# Nanobody mutations against a TrmB domain-containing protein

The target is the transcription regulator TrmB N-terminal domain-containing protein from Sulfolobaceae.

Target sequence: MNSLTGGFTEMRKNTPAKIMKLLESGPKSAGEIASVLNIQSKEVYPCVRRLVKWGFVEAEGTANLRIYRLTDKYYQFKEYAERANLSDAISELEKILKRKLTNDEIYALVWLRVRLWRQ

Starting nanobody, numbered sequentially along the chain: QVQLVESGGGLVRTGGSLRLSCAASGSSSRYFDFKWYRQAPGLQREWIATISFDSTTEYASSVEGRFTGSRENEETVYLYLNNLEPEDTAVYYCEVRDLITQESYWGQGTQVTVSS

Computed backbone of the complex, before any changes:
């Protein structure tokens, strides 16, 4: 009971993190991501859409030639999400960027800390 | 600074259901993890559920399948208690953790009593 339900929940909960880790080795199409992670493409698209909205992944090309890659913003935010104090990390990021982070960016930073580092 | 209000406890018969709620107030932060615990008389407080800021949920094996957590909004969560048994009789507590400041706050608890 617990393992089957928990297993599906944990796999879906971790899918965006697995996608980002996979993309650290280079750009990939949704089909390549799905194949490597042994999941269906329909599971990949919502995850990459969220990551694109956050600015962590960018898409290039059209239709069947679309590939996804990690952005400089992802690596910058990943580094600061590892800091012990997120209030200080936010302040330092805002100083570097010379602007306030958006609510989506703060959410994404918290998400990176919780989903990439808690495990 | 953060204040928690738990509610929804009460007396129910075996097999009954209740909905508990936990509402956090008094903070400008909206990045909260909520955890539910319970404590039966003479026993240690036990973790039973986590409802994360992104609405994902985790459950202790003792309640999985019977209890369901959900997030109403950034400041309010529910715990649905189904198929209640006398062994579920306890005071139920909510803990909230502010993920930016890393501070934790606790409510006063709400009593759940399950009769034969």
């Amino acid at each position: 009971m617990n393992s089957l339900t928990g297993g599906f929940t944990e796999m879906r909960k971790n899918t965006p993190a697995k996608i980002m880790k996979l993309l650290e080795s280079g750009p990939k199409s949704a089909g390549e991501i799905a194949s490597v992670l042994n999941i269906q493409s329909k599971e990949v698209y919502p995850c990459v859409r969220r990551l694109v909205k956050w600015g962590f992944v960018e898409a290039e090309g059209t239709a069947n030639l679309r590939i996804y890659r990690l952005t400089d913003k992802y690596y910058q935010f990943k580094e600061y999400a590892e800091r012990a104090n997120l209030s200080d990390a936010i302040s330092e990021l805002e100083k570097i960027l010379k602007r306030k982070l958006t609510n989506d960016e703060i959410y994404a930073l918290v998400w990176l800390r919780v989903r990439l580092w808690r495990q | 600074q953060v204040q928690l209000v738990e509610s929804g406890g009460g007396l129910v018969r075996t097999g009954g259901s209740l909905r508990l709620s936990c509402a956090a107030s008094g903070s400008s932060s909206r990045y909260f993890d909520f955890k539910w615990y319970r404590q039966a008389p003479g026993l240690q407080r036990e973790w039973i559920a986590t409802i994360s800021f992104d609405s994902t949920t985790e459950y202790a094996s003792s309640v999985e399948g019977r209890f369901t957590g959900s997030r109403e909004n950034e400041e309010t969560v529910y715990l649905y208690l189904n198929n209640l048994e006398p062994e579920d009789t306890a005071v139920y507590y909510c803990e909230v953790r502010d993920l930016i400041t890393q501070e934790s706050y606790w409510g006063q608890g709400t009593q759940v009593t399950v009769s034969s």

All structures and binding outcomes described here come from computational prediction, and none has been measured.

## F53W

F53W is expected to reduce affinity relative to the starting design, which is retained. The binder's Phe53, in CDR2, rests against Tyr107, Val110, Trp111 and Val114 on a target helix. Tryptophan is also aromatic, but its larger ring may not fit this hydrophobic patch. The mutant has no reliable pose in which to check this.

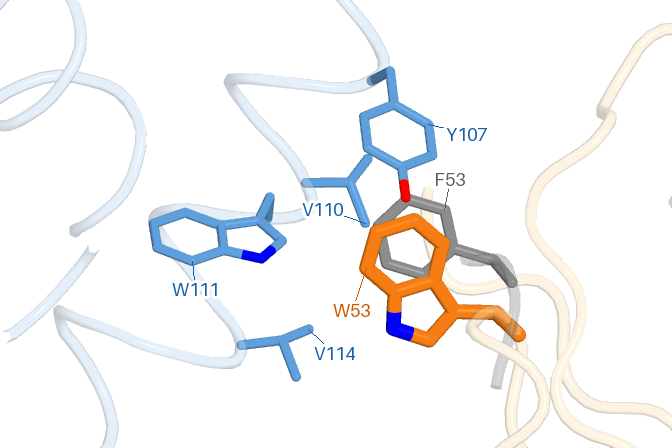
F53W beside target Tyr107, Val110, Trp111 and Val114, with the old side chain gray, the new one orange and target residues blue. Dashes in these pictures mark polar contacts in a single prediction; some don't hold up in repeat predictions, and the text doesn't count them.

## F53G/E58D

The CDR2 pair F53G/E58D is predicted to be strongly deleterious and is dropped. Glycine removes the ring that covers the hydrophobic patch, while aspartate shortens Glu58, which has no consistent target contact. The complex cannot be modelled with confidence. Losing the ring is the likelier cause, although this mutant does not separate the two.

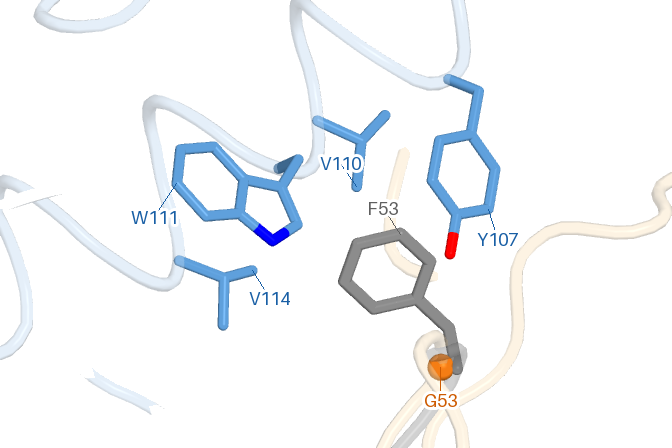
F53G, overlaid on the earlier design's pose, with target Tyr107, Val110, Trp111 and Val114.

## T56Y/Q102M

With T56Y/Q102M, predicted affinity increases, making this the best design so far. In CDR2, Thr56 touches the target's Lys13 and hydrogen-bonds to its Arg115, whereas Tyr56 lies against Thr9 and Lys13. In CDR3, Gln102 hydrogen-bonds to the backbone of target Ala84, whereas Met102 leans on Arg113. Both mutations trade a hydrogen bond for packing, and either or both may supply the gain.

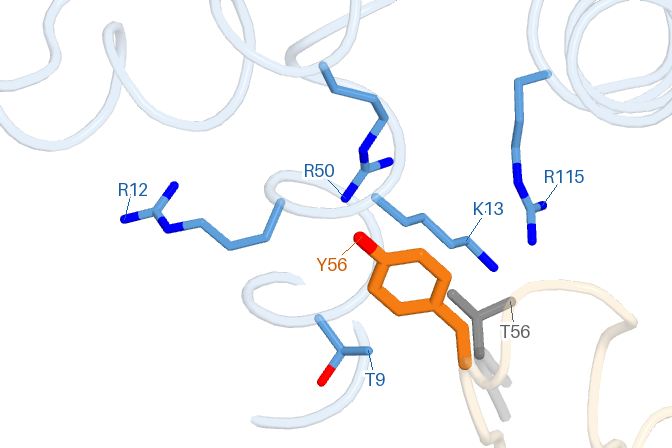
T56Y with target Thr9, Arg12, Lys13 and Arg115.

## L99V

L99V is expected to be a much weaker binder than the best design so far, so leucine stays. Leu99, in CDR3, contacts the target's Val110 and Val114, and its backbone hydrogen-bonds to Arg113. Valine is shorter and branches closer to the backbone, which could spoil the packing or the loop's shape. No dependable pose emerges.

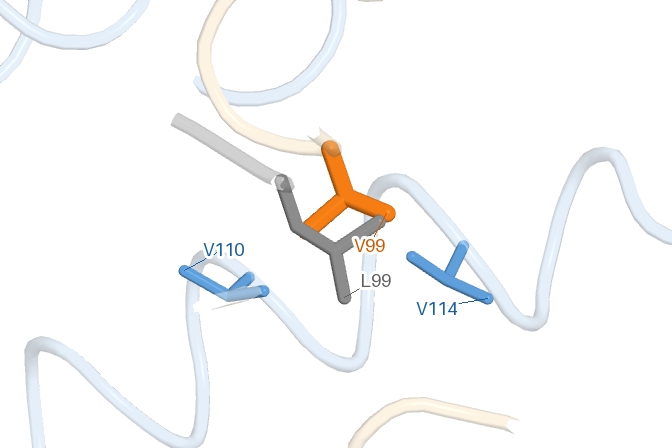
L99V with target Val110 and Val114.

## D54N

Predicted affinity decreases sharply with D54N, and the mutation is discarded. Asp54, in CDR2, forms a salt bridge with the target's Arg115. Asparagine has nearly the same shape but no charge, so the negative charge probably matters here, though the mutant's placement on the target is uncertain.

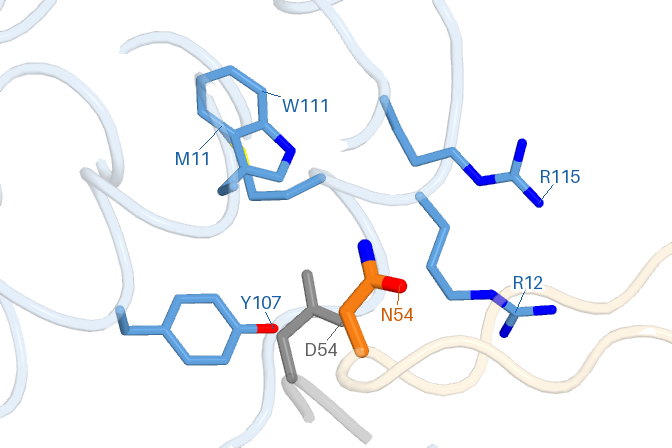
D54N with target Tyr107, Trp111 and Arg115.

## E58D

On its own, E58D is predicted to be neutral and is not carried forward. Glu58 has no stable partner on the target, and Asp58 gains a contact with Thr9 to no evident benefit. This points to glycine as the main liability in F53G/E58D, although that pair was made in the starting design.

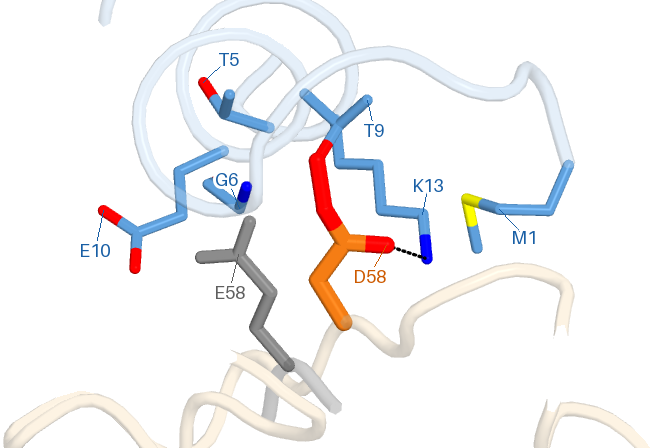
E58D with target Thr9, Glu10 and Lys13.

## Y31L/I100F

Y31L/I100F is expected to hurt considerably, and neither mutation is kept. Tyr31, in CDR1, covers the target's Ile106, Tyr107 and Val110, of which Leu31 reaches only Val110. Ile100, in CDR3, sits against target Leu86 and Ser87 and shares a backbone hydrogen bond with Leu86, while Phe100 meets Ile90 instead. The binder also shifts on the target. Both replacements are hydrophobic, so shape may be the problem, at either position.

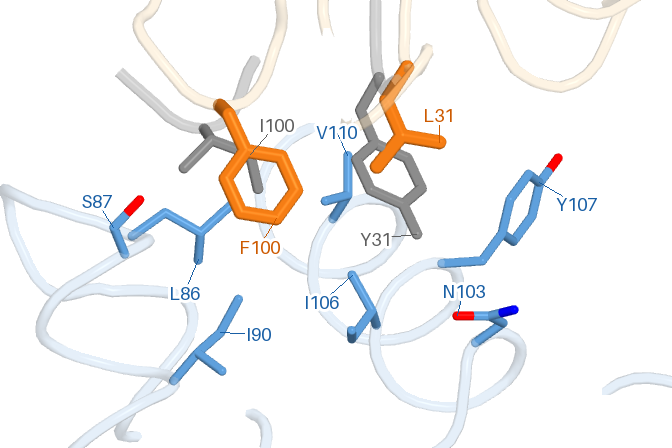
Y31L/I100F with target Leu86, Ser87, Ile90, Ile106, Tyr107 and Val110.

## S52Q/E58L

The mutant S52Q/E58L is expected to be a weaker binder and is set aside. Ser52, in CDR2, hydrogen-bonds to the target's Arg115, but the longer Gln52 only grazes Val114 and Arg115 as the binder moves. Leu58, like Glu58, finds no lasting contact. The missing hydrogen bond is a plausible cause, though neither mutation is tested alone.

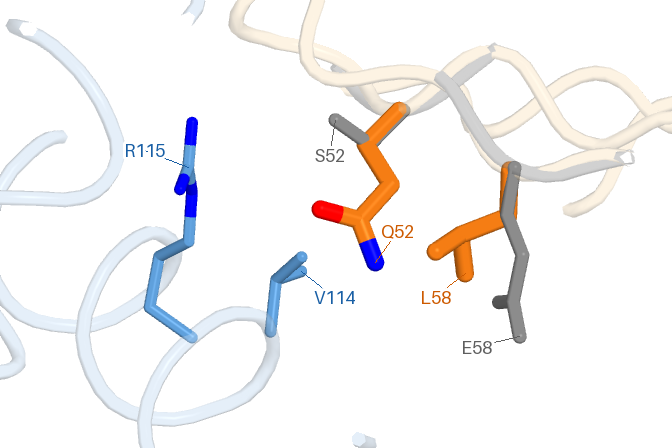
S52Q/E58L with target Val114 and Arg115, the old binder overlaid on the new pose.

## F53V

F53V is predicted to be deleterious, leaving the best design so far unchanged. Where phenylalanine spans the target's Tyr107, Val110, Trp111 and Val114, valine just brushes Tyr107 and Val114. The pose changes, and the binder's Tyr56 loses its contact with Lys13. Together with the tryptophan and glycine mutants, this suggests that the patch suits a ring of phenylalanine's size.

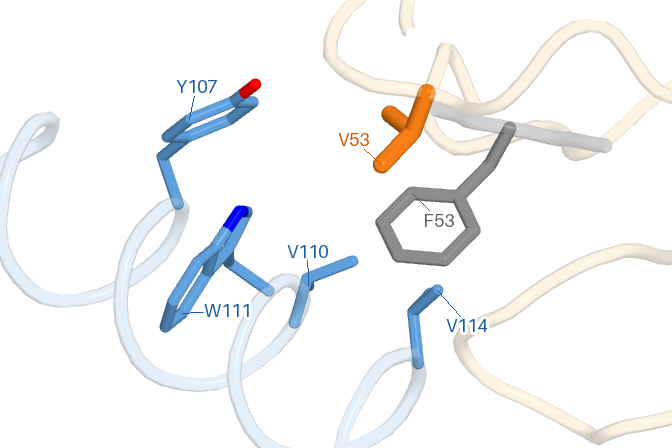
F53V with target Tyr107, Val110, Trp111 and Val114.

## D54Y

D54Y is expected to reduce affinity greatly, so Asp54 remains. Tyrosine adds bulk and cannot form the salt bridge with the target's Arg115, and the mutant settles into no trustworthy pose. Since asparagine is also predicted to do badly, the loss of charge is the simplest shared explanation.

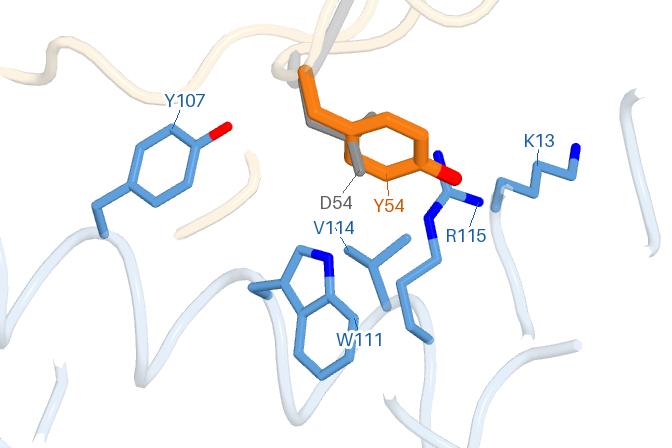
D54Y, overlaid on the earlier design's pose, with target Tyr107, Trp111 and Arg115.

## Y31K/L99R

For Y31K/L99R, predicted affinity decreases steeply, and the pair is rejected. Tyr31 and Leu99 together cover the target's Ile106, Tyr107, Val110 and Val114. Positive charges are probably unwelcome on this largely nonpolar surface, which is bordered by arginines. The binding geometry is unresolved, and the loss cannot be assigned to either mutation.

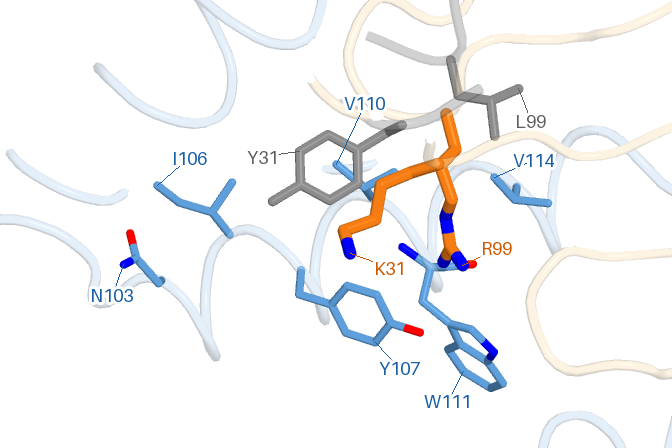
Y31K/L99R with target Ile106, Tyr107, Val110 and Val114.

## M102W

M102W is expected to leave affinity about the same and is not adopted. Met102 rests on the target's Arg113, and Trp102 extends to Arg118 as well, with a shift in pose. Aromatic rings can lie favorably against arginine, but the added contact brings no apparent advantage.

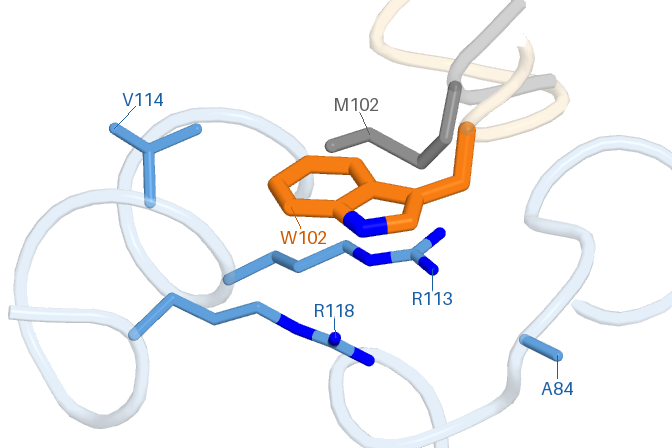
M102W with target Arg113, Val114 and Arg118.

## M102E

M102E is expected to enhance affinity and becomes the best design so far. In place of methionine's packing on the target's Arg113, glutamate forms salt bridges with Arg113 and Arg118. Nearby, the binder's Ile100 exchanges its contact with Leu86 for one with Ile90. Tryptophan reaches the same arginines without a predicted gain, so complementary charge seems to count for more than bulk.

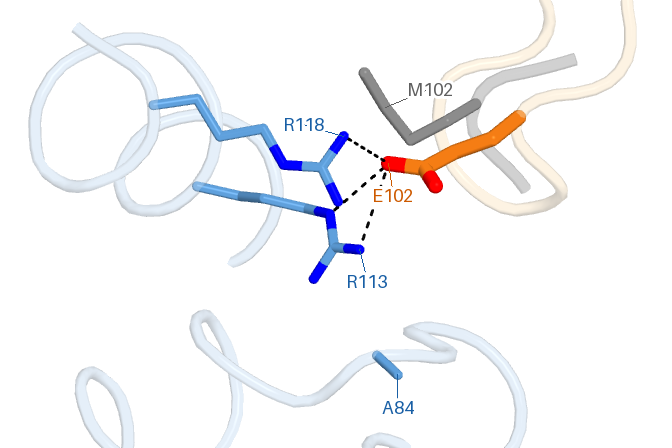
M102E with target Ala84, Arg113 and Arg118.

## I100T

I100T is predicted to be highly deleterious, and isoleucine is retained. Ile100 now nestles against the target's Ser87, Ile90 and Val110. Thr100 gives up this packing and makes backbone-to-backbone hydrogen bonds with Leu86 and Ser87, while the binder's Tyr31 loses a hydrogen bond to the backbone of target Asn103. The new bonds apparently cannot compensate for a smaller, more polar side chain.

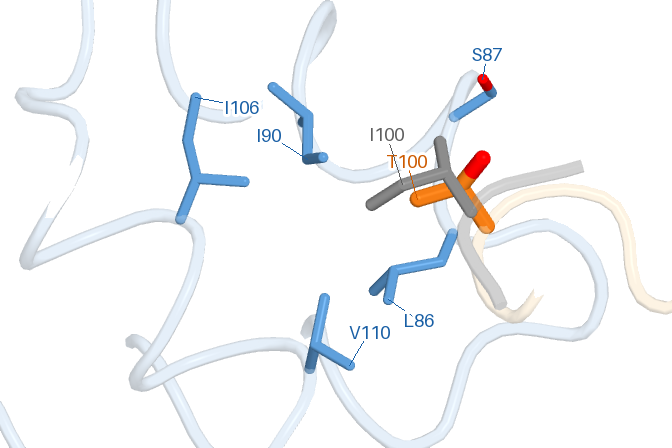
I100T with target Leu86, Ser87, Ile90 and Val110.

## Y56R/L99I

Y56R/L99I is expected to be a far weaker binder and goes no further. Tyr56 lies along the target's Lys13. Arg56 keeps that contact and hydrogen-bonds to Asn14 and the Lys13 backbone, but also presses against the like-charged Arg115. Ile99 touches Val110 and Val114, where Leu99 in this design touches only Val110, and the binder's Ile100 regains Leu86. The extra contacts may be outweighed by charge repulsion, or by isoleucine branching near the backbone as valine does in L99V.

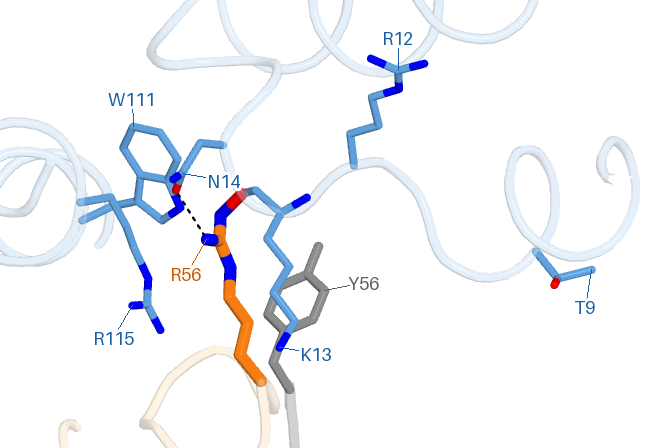
Y56R with target Lys13, Asn14 and Arg115.

## Y31I

Y31I is expected to help and is carried forward. Ile31 keeps tyrosine's contacts with the target's Ile106, Tyr107 and Val110 but lacks its hydrogen bond to the Asn103 backbone. Neither that bond nor the aromatic ring seems necessary. A compact hydrophobic side chain may fit more snugly, although the contacts alone do not explain the gain.

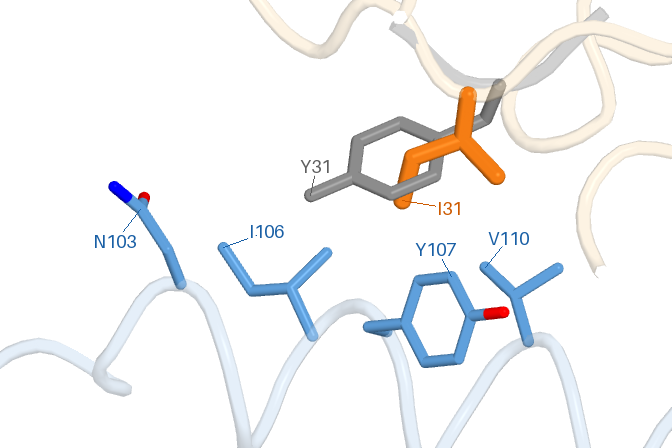
Y31I with target Asn103, Ile106, Tyr107 and Val110.

## The resulting design

The best design overall carries Y31I/T56Y/Q102E, with position 102 reaching glutamate by way of methionine. It is expected to be a much stronger binder than the starting nanobody, and its interface is modelled with confidence.

Final sequence: QVQLVESGGGLVRTGGSLRLSCAASGSSSRIFDFKWYRQAPGLQREWIATISFDSYTEYASSVEGRFTGSRENEETVYLYLNNLEPEDTAVYYCEVRDLITEESYWGQGTQVTVSS

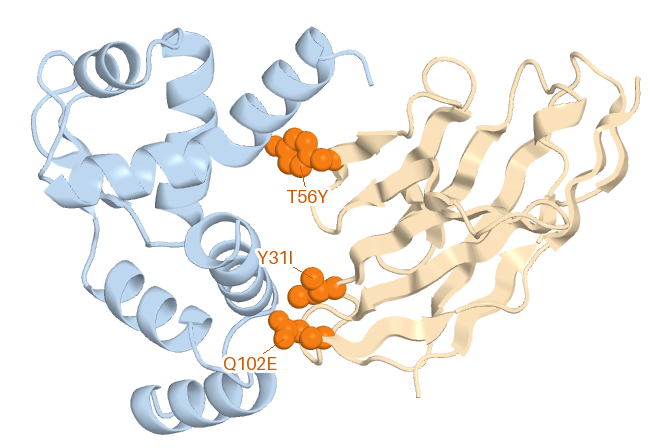
The final complex, with the target pale blue, the binder pale orange and side chains that differ from the start as orange spheres.

## What the target wants from a binder

The predictions favor a closely fitted hydrophobic core on the target helix that bears Ile106, Tyr107, Val110, Trp111 and Val114. The binder supplies it with isoleucine at 31, phenylalanine at 53, leucine at 99 and isoleucine at 100, the last also reaching target Ser87 and Ile90.

Around this core, they favor acidic residues facing the target's arginines, with Asp54 opposite Arg115 and Glu102 opposite Arg113 and Arg118. Tyr56 against target Lys13 and a small hydrogen-bonding serine at 52 are worth keeping, though the evidence for both comes from paired mutations. Position 58 appears to contribute little. Like charges remain close between binder Glu58 and target Glu10, and between binder Arg97 and target Arg118, but whether relieving them would help is untested.

The predictions argue against resizing Phe53, shortening Leu99, making position 100 polar or removing the charge at 54. Less directly, they also caution against placing positive charges on the hydrophobic patch or beside Arg115.